The target was a bacterial DUF7660 domain-containing protein.

Target sequence: MEDIHSRSEFVRFLENFRAEFQSSDFENTTLENFLEAMQFWIEDMDGYYQNMGKPECLGEETLTWQMLVDILEAARIYE

Starting minibinder sequence: SEEEMARLSIEGLRLLEEGKYEEAREVFRRLLILKGEEDYEEIWNEYLSAYKNLKRAIDEGASEEEISRALSAIRRANLKMFAPNGRLRRRRRR

Predicted starting complex, target first:
């Protein structure tokens, strides 16, 4: 599975992410709801990375470009 | 348990890499039951479709746009399959 490893890959991701804002798949459409979903996902996300077999993503000090992508994708629909 | 979910997740991913799709399906069914998911067939079908489509797009040298869409689909399927609980909202149909 291919990860996003660079700033330019992330910028491209954001372009597509913004284009889908009005889609029915985008559930958390207010800034407040989106930030709340980000908070709850970030609290839980170690479990996701354990399930994915990615122990390098665990811990208080770790944030990669791919993790940021995952946070944004989850915030779209996490409750 | 968190340990059991991780073990099933890792085993299912290994089986997919080996092309053992029916075995992976059963492992992921057990995973989704542990998470309390009732829609396991929908989650599995979305995952398998995204997995195969990404593999095909890469193997065939598809455009950057097609590969980007395939990557987006597999990321979203990964979230549904491997999130530590069932707190993902469903797509609305009305």
């Amino acid at each position: 599975m291919e990860d996003i490893h660079s700033r330019s890959e992330f910028v491209r991701f954001l372009e597509n992410f913004r284009a889908e804002f009005q889609s029915s798949d985008f559930e958390n459409t207010t800034l407040e709801n989106f930030l709340e979903a980000m908070q709850f996902w970030i609290e839980d996300m170690d479990g996701y990375y354990q399930n994915m077999g990615k122990p390098e993503c665990l811990g208080e000090e770790t944030l990669t470009w791919q993790m940021l992508v995952d946070i944004l994708e989850a915030a779209r629909i996490y409750e | 348990s968190e340990e059991e979910m991780a073990r099933l997740s890792i085993e299912g991913l290994r089986l997919l890499e080996e092309g053992k799709y029916e075995e992976a399906r059963e492992v992921f069914r057990r995973l989704l039951i542990l998470k309390g998911e009732e829609d396991y067939e929908e989650i599995w079908n979305e995952y398998l479709s995204a997995y195969k489509n990404l593999k095909r797009a890469i193997d065939e040298g598809a455009s950057e746009e097609e590969i980007s869409r395939a990557l987006s689909a597999i990321r979203r399927a990964n979230l549904k399959m491997f999130a530590p609980n069932g707190r993902l909202r469903r797509r609305r149909r009305r």

All structures and changes in binding described here were predicted by a computational model, and none was measured.

## Mutant 1: A6F and R92E

The calculation was essentially indifferent to A6F with R92E, and the starting design was retained. In the binder's first helix, F6 lay against target Q50, whereas alanine had made a backbone hydrogen bond to target N51. In the fifth helix, R92 had only grazed target E27, and E92 found no lasting partner.

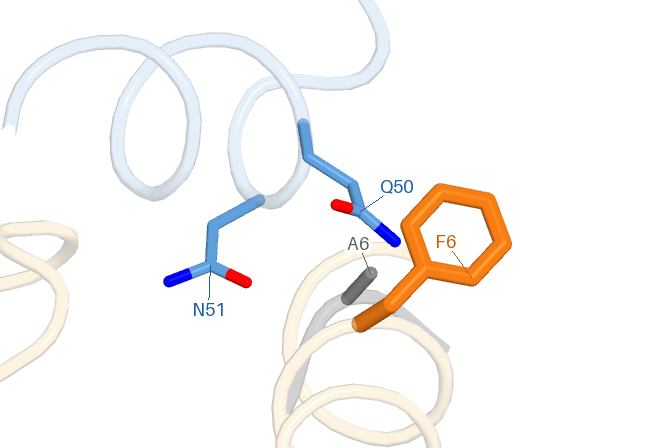
The A6F mutation near target Q50 and N51, with the old side chain in gray, the new one in orange and target residues in blue. In every panel, a dashed line is a polar contact in that particular model; the discussion ignores those that don't recur across predictions.

## Mutant 2: P84Q

P84Q was disfavored by the calculation and discarded. In the loop between the binder's fourth and fifth helices, proline had rested on target D44, G47 and Y48. Glutamine kept G47 and hydrogen-bonded to target N51, but left D44 and Y48. The new bond probably did not compensate for the close fit and rigidity of the proline ring.

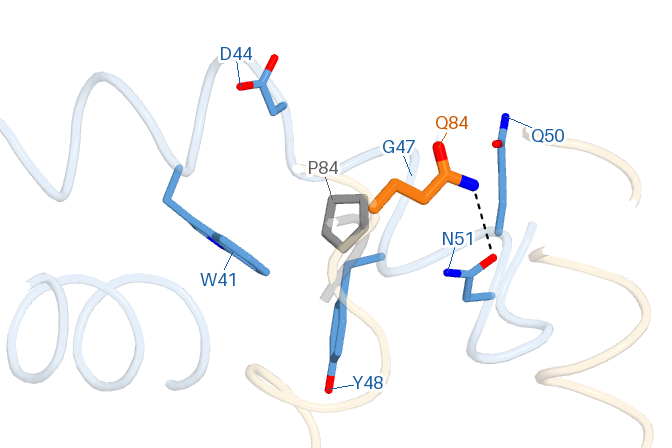
P84Q beside target W41, D44, G47, Y48, Q50 and N51.

## Mutant 3: L79I

The calculation favored L79I, which became the best design so far. Leucine in the fourth helix had contacted target W41, Y48, E73 and A74; isoleucine retained the largely nonpolar patch of W41, Y48 and A74. Its branching nearer the backbone may have fitted this surface better. Binder R87 also reached target F40, and binder R89 formed a salt bridge with target E79.

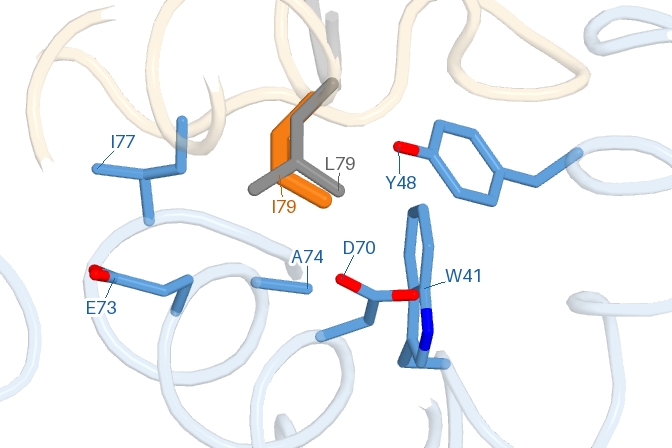
L79I among target W41, Y48, D70, E73, A74 and I77.

## Mutant 4: I10E, R75M, P84F and R92Y

Together, I10E, R75M, P84F and R92Y were strongly disfavored relative to the L79I design and were dropped. Binder I10 had contacted target G53, R75 had met target V69, and P84 had covered target W41, D44, G47 and Y48, while R92 was peripheral. The mutant could not be placed reliably on the target, so its contacts were unknown. Replacing proline was a plausible contributor, given mutant 2, but no mutation was isolated.

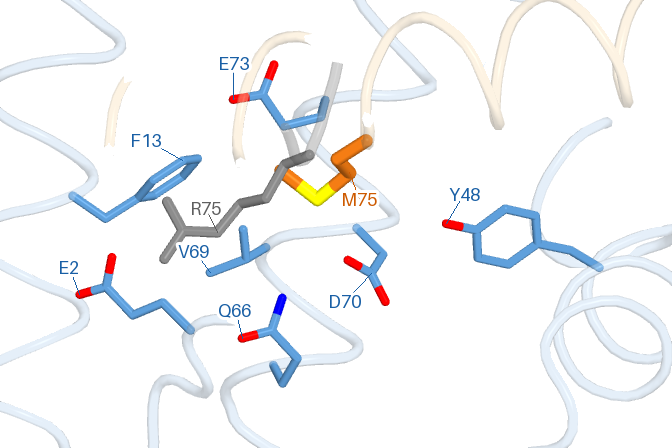
R75M with target E2, F13, Y48, Q66, V69, D70 and E73.

## Mutant 5: N78T

N78T was neither favored nor disfavored, leaving the best design so far unchanged. Asparagine in the fourth helix had touched target M52, and threonine added target M1 and Y48. Meanwhile, binder R75 lost its contact with target V69, among other rearrangements. The position appeared to accept either small polar side chain.

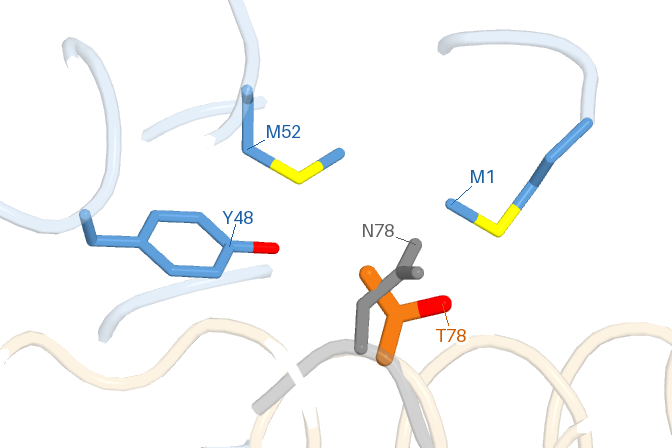
N78T next to target M1, Y48 and M52.

## Mutant 6: A6E, L13N, R75L and R89A

The calculation heavily disfavored the combination of A6E, L13N, R75L and R89A, and it was rejected. Binder R89 had lain along target E27, N28, I77 and E79, with a hydrogen bond to N28, a backbone bond to I77 and a salt bridge to E79. Alanine kept none of these. Binder N13 also lost leucine's contact with target M52, E6 exchanged the bond to target N51 for contact with Q50, and L75 moved from target V69 to E73. Removing a positive charge and adding a negative one probably suited this acidic target poorly, although the effects could not be separated.

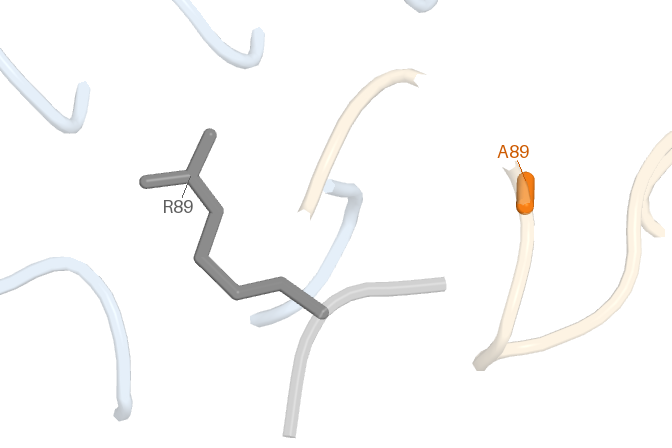
R89A, with the old binder laid onto the new pose and no target residue close enough to be drawn.

## Mutant 7: A6V, I74A, F82L and R87K

A6V, I74A, F82L and R87K were jointly favored over the L79I design, and all were carried forward. Binder V6 added contact with target Q50 while keeping the backbone bond to N51. A74 just reached target M1, where isoleucine had had no consistent partner. Like phenylalanine, L82 lay on target Y48 and M52 and bonded through the backbone to N51, though it no longer rested against N51. K87 made only a salt bridge to target E79, whereas arginine had engaged target F40, D44, Y78 and E79. These contacts did not clearly explain the gain, which could be credited only to the set.

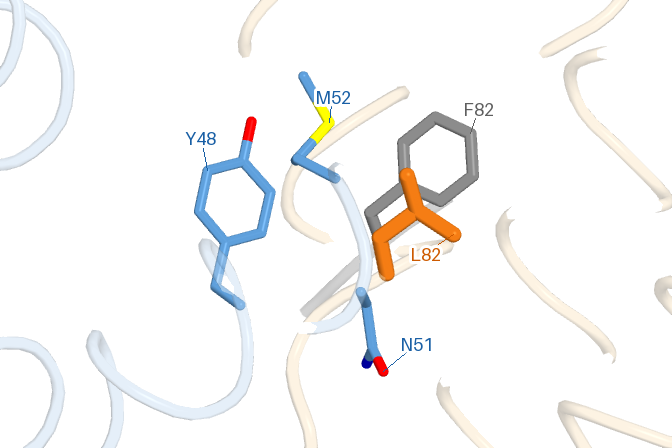
F82L against target Y48, N51 and M52.

## Mutant 8: M5Q, S72P, R76P and R90K

Compared with mutant 7, the set of M5Q, S72P, R76P and R90K was sharply disfavored and was not kept. Binder S72 had hydrogen-bonded to target E73 and R76, and binder R76 had formed salt bridges with target E20, D25 and E73. The prolines made only glancing contacts and, lacking a backbone amide hydrogen, may also have distorted the fourth helix. Binder K90 lost arginine's contact with target Y78, while Q5 remained marginal to target N51.

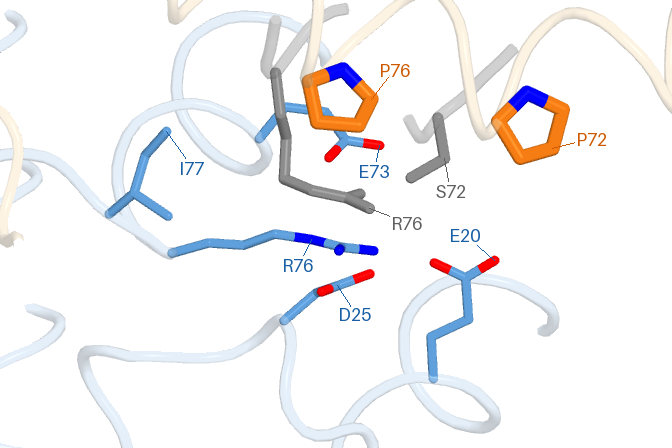
R76P and S72P facing target E20, D25, E73, R76 and I77.

## Mutant 9: A83F

The calculation disfavored A83F, so alanine stayed. This loop residue had touched target Y78, and phenylalanine reached target W41 as well. However, binder N85 and R93 lost their polar bonds to target D44, and binder R90 left target Y78. The ring may have been too bulky for the loop and the following helix to stay seated.

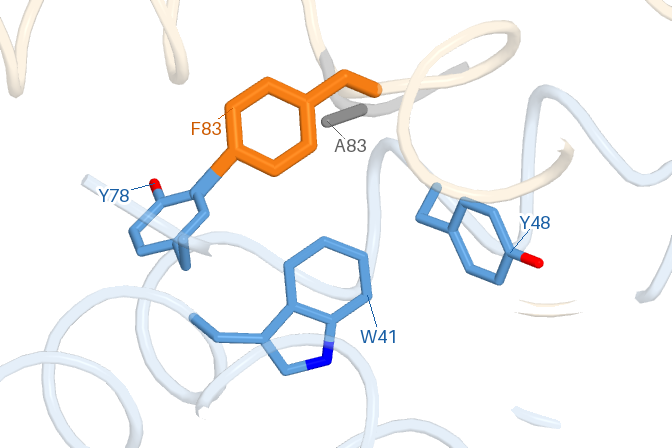
A83F among target W41, Y48 and Y78.

## Mutant 10: E64T

E64T proved about neutral in the calculation and was not adopted. Glutamate in the fourth helix had formed a salt bridge with target R12, which threonine only brushed. That ion pair therefore seemed to contribute little to predicted binding.

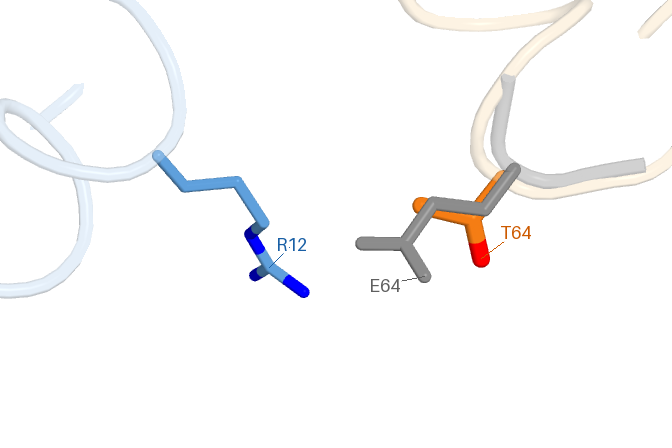
E64T opposite target R12.

## Mutant 11: K87N

K87N was disfavored, and mutant 7 remained the best design so far. Lysine in the fifth helix had paired with target E79, whereas the shorter, uncharged asparagine made no persistent contact. The contacts of binder N85, R90 and R93 lost in mutant 9 disappeared again. A positive charge here may have helped hold this segment near the target's acidic residues.

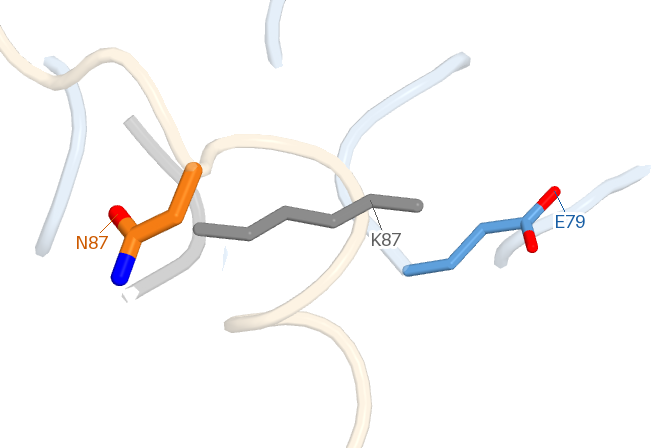
K87N near target E79.

## Mutant 12: K87H

The calculation disfavored K87H, and lysine was retained. Histidine lost the salt bridge to target E79 and only skimmed target D44, with the same neighboring losses as asparagine. Because histidine is mostly uncharged at neutral pH, both results suggested a preference for a long, positive side chain.

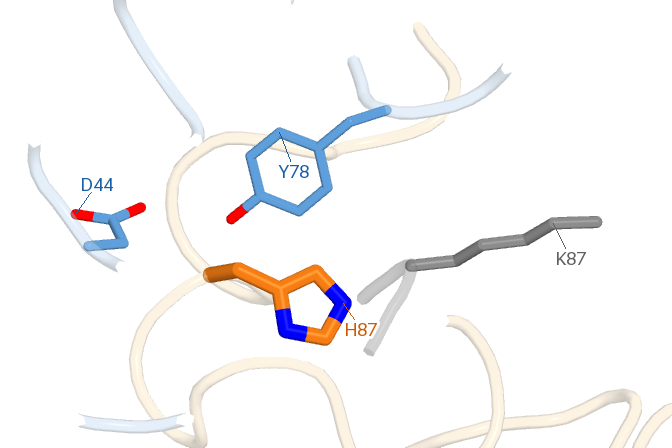
K87H near target D44 and Y78, with the old binder laid onto the new pose.

## Mutant 13: R76Q

R76Q was disfavored by the calculation and set aside. Glutamine still lay against target R76 and I77 but could not form arginine's salt bridges with target E20, D25 and E73. Attraction to this acidic cluster apparently outweighed any repulsion between the binder's arginine and the target's own R76.

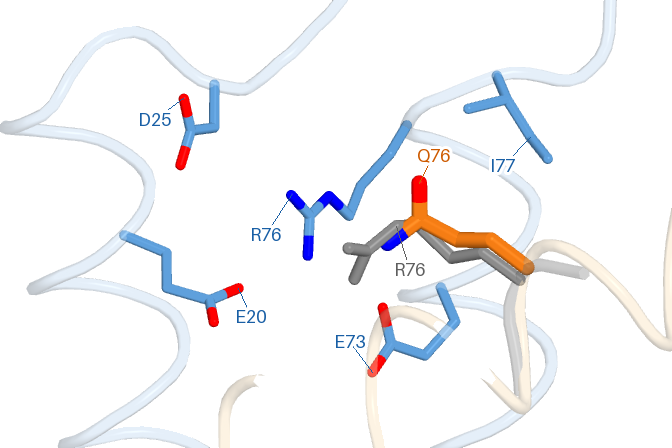
R76Q facing target E20, D25, E73, R76 and I77.

## Mutant 14: L82R

The calculation strongly disfavored L82R, which went no further. At the end of the fourth helix, arginine preserved leucine's contacts with target Y48 and M52 and its backbone bond to N51. The likely cost was placing a charge against a nonpolar surface without an acidic partner. Binder N85, R90 and R93 again lost contacts, though these losses had also accompanied milder outcomes.

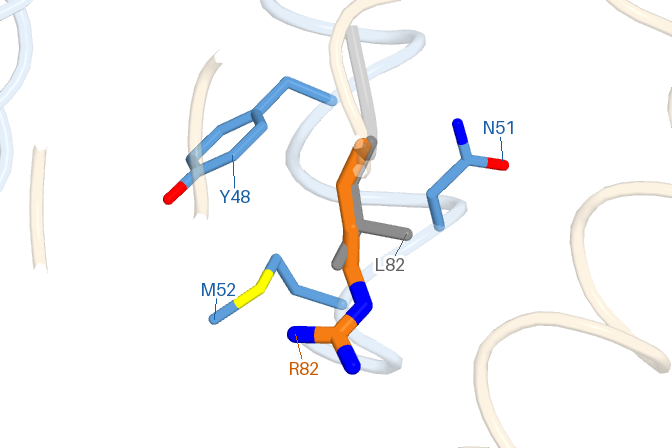
L82R against target Y48, N51 and M52.

## Mutant 15: V6I, R76Y, N78T and P84S

Combining V6I, R76Y, N78T and P84S gave a mutant that was greatly disfavored and was discarded. Binder Y76 stayed against target R76 and I77 but lost the salt bridges, and S84 kept only target G47 from proline's footprint. Binder I6 lost the backbone bond to target N51, and T78 touched target Y48 without asparagine's hydrogen bond. The earlier single mutants pointed to positions 76 and 84 as the likeliest causes.

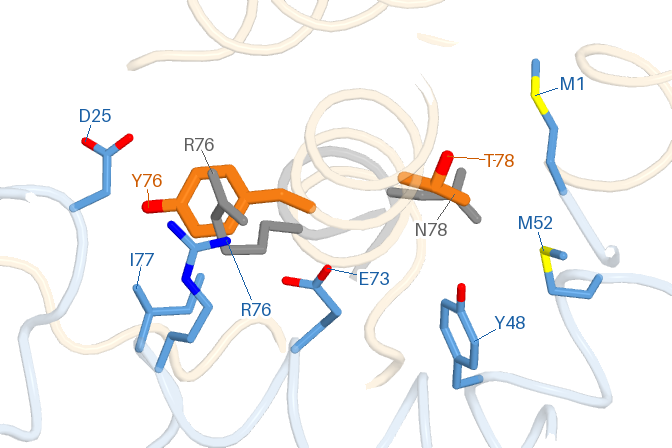
R76Y and N78T with target M1, D25, Y48, M52, E73, R76 and I77.

## Mutant 16: L82F

The calculation showed no clear preference between L82F and mutant 7, so leucine stayed. The restored phenylalanine made the same contacts with target Y48, N51 and M52. Taken with L82R, this suggested that nonpolar character mattered more than exact shape, and that F82L was unlikely to have driven the gain in mutant 7.

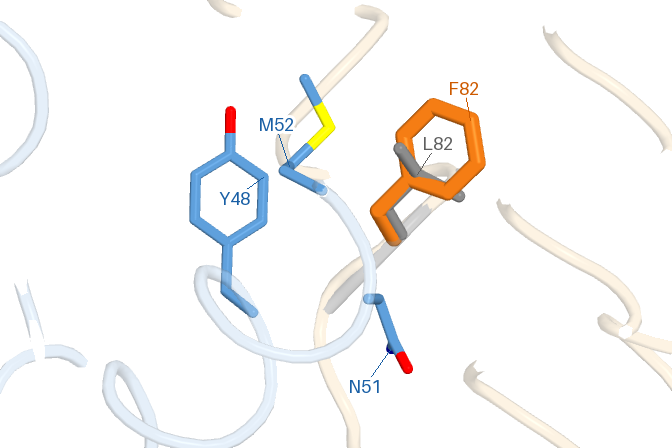
L82F beside target Y48, N51 and M52.

## Mutant 17: I10M and L13Q

The pair I10M and L13Q was favored by the calculation and replaced mutant 7 as the best design so far. Both original residues, in the first helix, had only grazed target N51. Methionine now reached target G53, and glutamine hydrogen-bonded to the backbone of N51, as did binder S9. A flexible nonpolar side chain and a hydrogen-bonding amide plausibly complemented this exposed stretch of target backbone, though neither was tested alone.

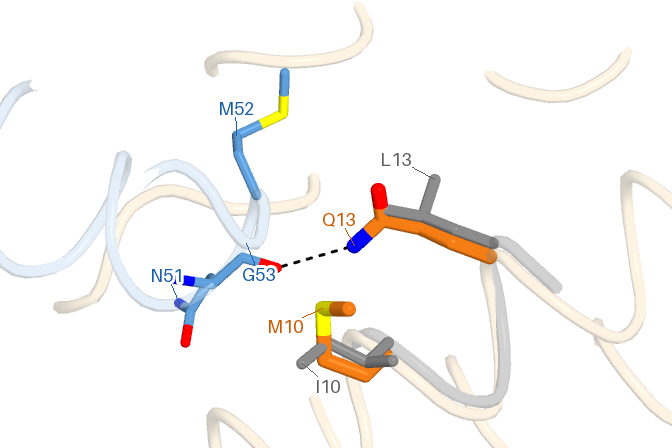
I10M and L13Q beside target N51, M52 and G53.

## Mutant 18: R75M and R76H

Against mutant 17, R75M with R76H was disfavored and was not retained. Binder R75 had formed a salt bridge with target E73, and binder R76 with target E20 and E73. Methionine instead lay on target I4 and V69, while histidine hydrogen-bonded to target D25 and E73. The binder shifted position, and its S9 lost the bond to target N51. Neutral contacts seemed a poor substitute for the charge pairs, consistent with R76Q.

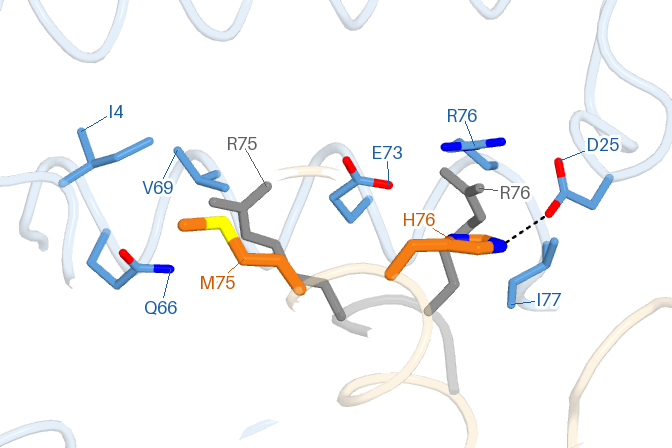
R76H and R75M with target I4, D25, Q66, V69, E73, R76 and I77.

## Mutant 19: M5E and R29I

The calculation disfavored M5E with R29I, and neither was adopted. Binder E5 hydrogen-bonded to target N51, which methionine had scarcely reached, while position 29 in the second helix had no stable target contact before or after. Elsewhere, the interactions of binder R75 with target E73 by salt bridge, N78 with target Y48 and N85 with target D44 were lost. The local contacts did not explain the outcome, although both mutations made the binder more negative toward an acidic target.

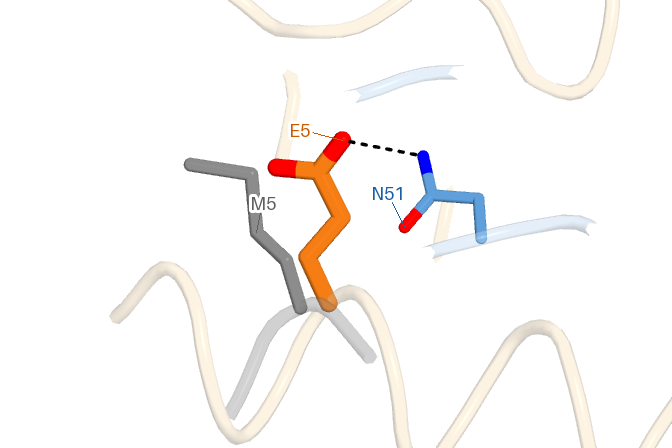
M5E next to target N51.

## The resulting design and the target's preferences

Mutant 17 was the best design overall, carrying A6V, I10M, L13Q, I74A, L79I, F82L and R87K. The calculation favored it greatly over the starting design and modelled its interface with confidence.

Final sequence: SEEEMVRLSMEGQRLLEEGKYEEAREVFRRLLILKGEEDYEEIWNEYLSAYKNLKRAIDEGASEEEISRALSAARRANIKMLAPNGKLRRRRRR

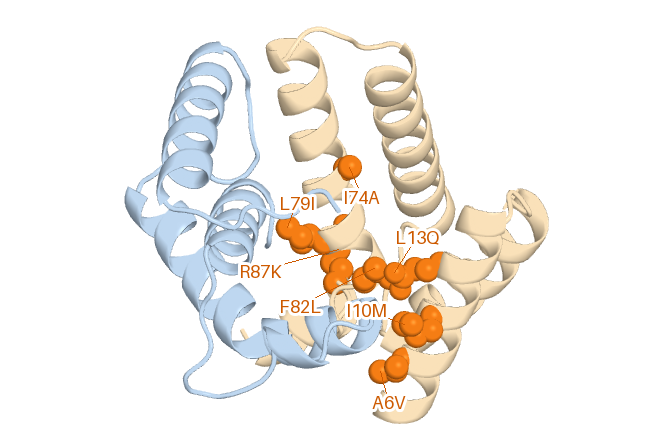
The final complex, with the target in pale blue, the binder in pale orange and side chains that differ from the start as orange spheres.

The predictions favored a nonpolar center over target W41, Y48, M52 and A74, supplied by isoleucine at binder position 79 and leucine or phenylalanine at 82. The adjoining loop did best with a small alanine at 83 and proline at 84. In the first helix, M10 and Q13 were favored as a pair against target N51 and G53.

Around this center, the predictions favored positive side chains facing acidic residues, most clearly arginine at binder position 76, opposite target E20 and E73. Lysine at 87 was preferred to neutral replacements, although it had no steady contact in the final model, and arginines at 75 and 89 had support only from combined mutants. Positions 64 and 78 each tolerated threonine. The changes to avoid were a charge at 82, bulk at 83, loss of P84 or of the charge at 76 or 87, and probably prolines within the fourth helix or a more negative binder overall.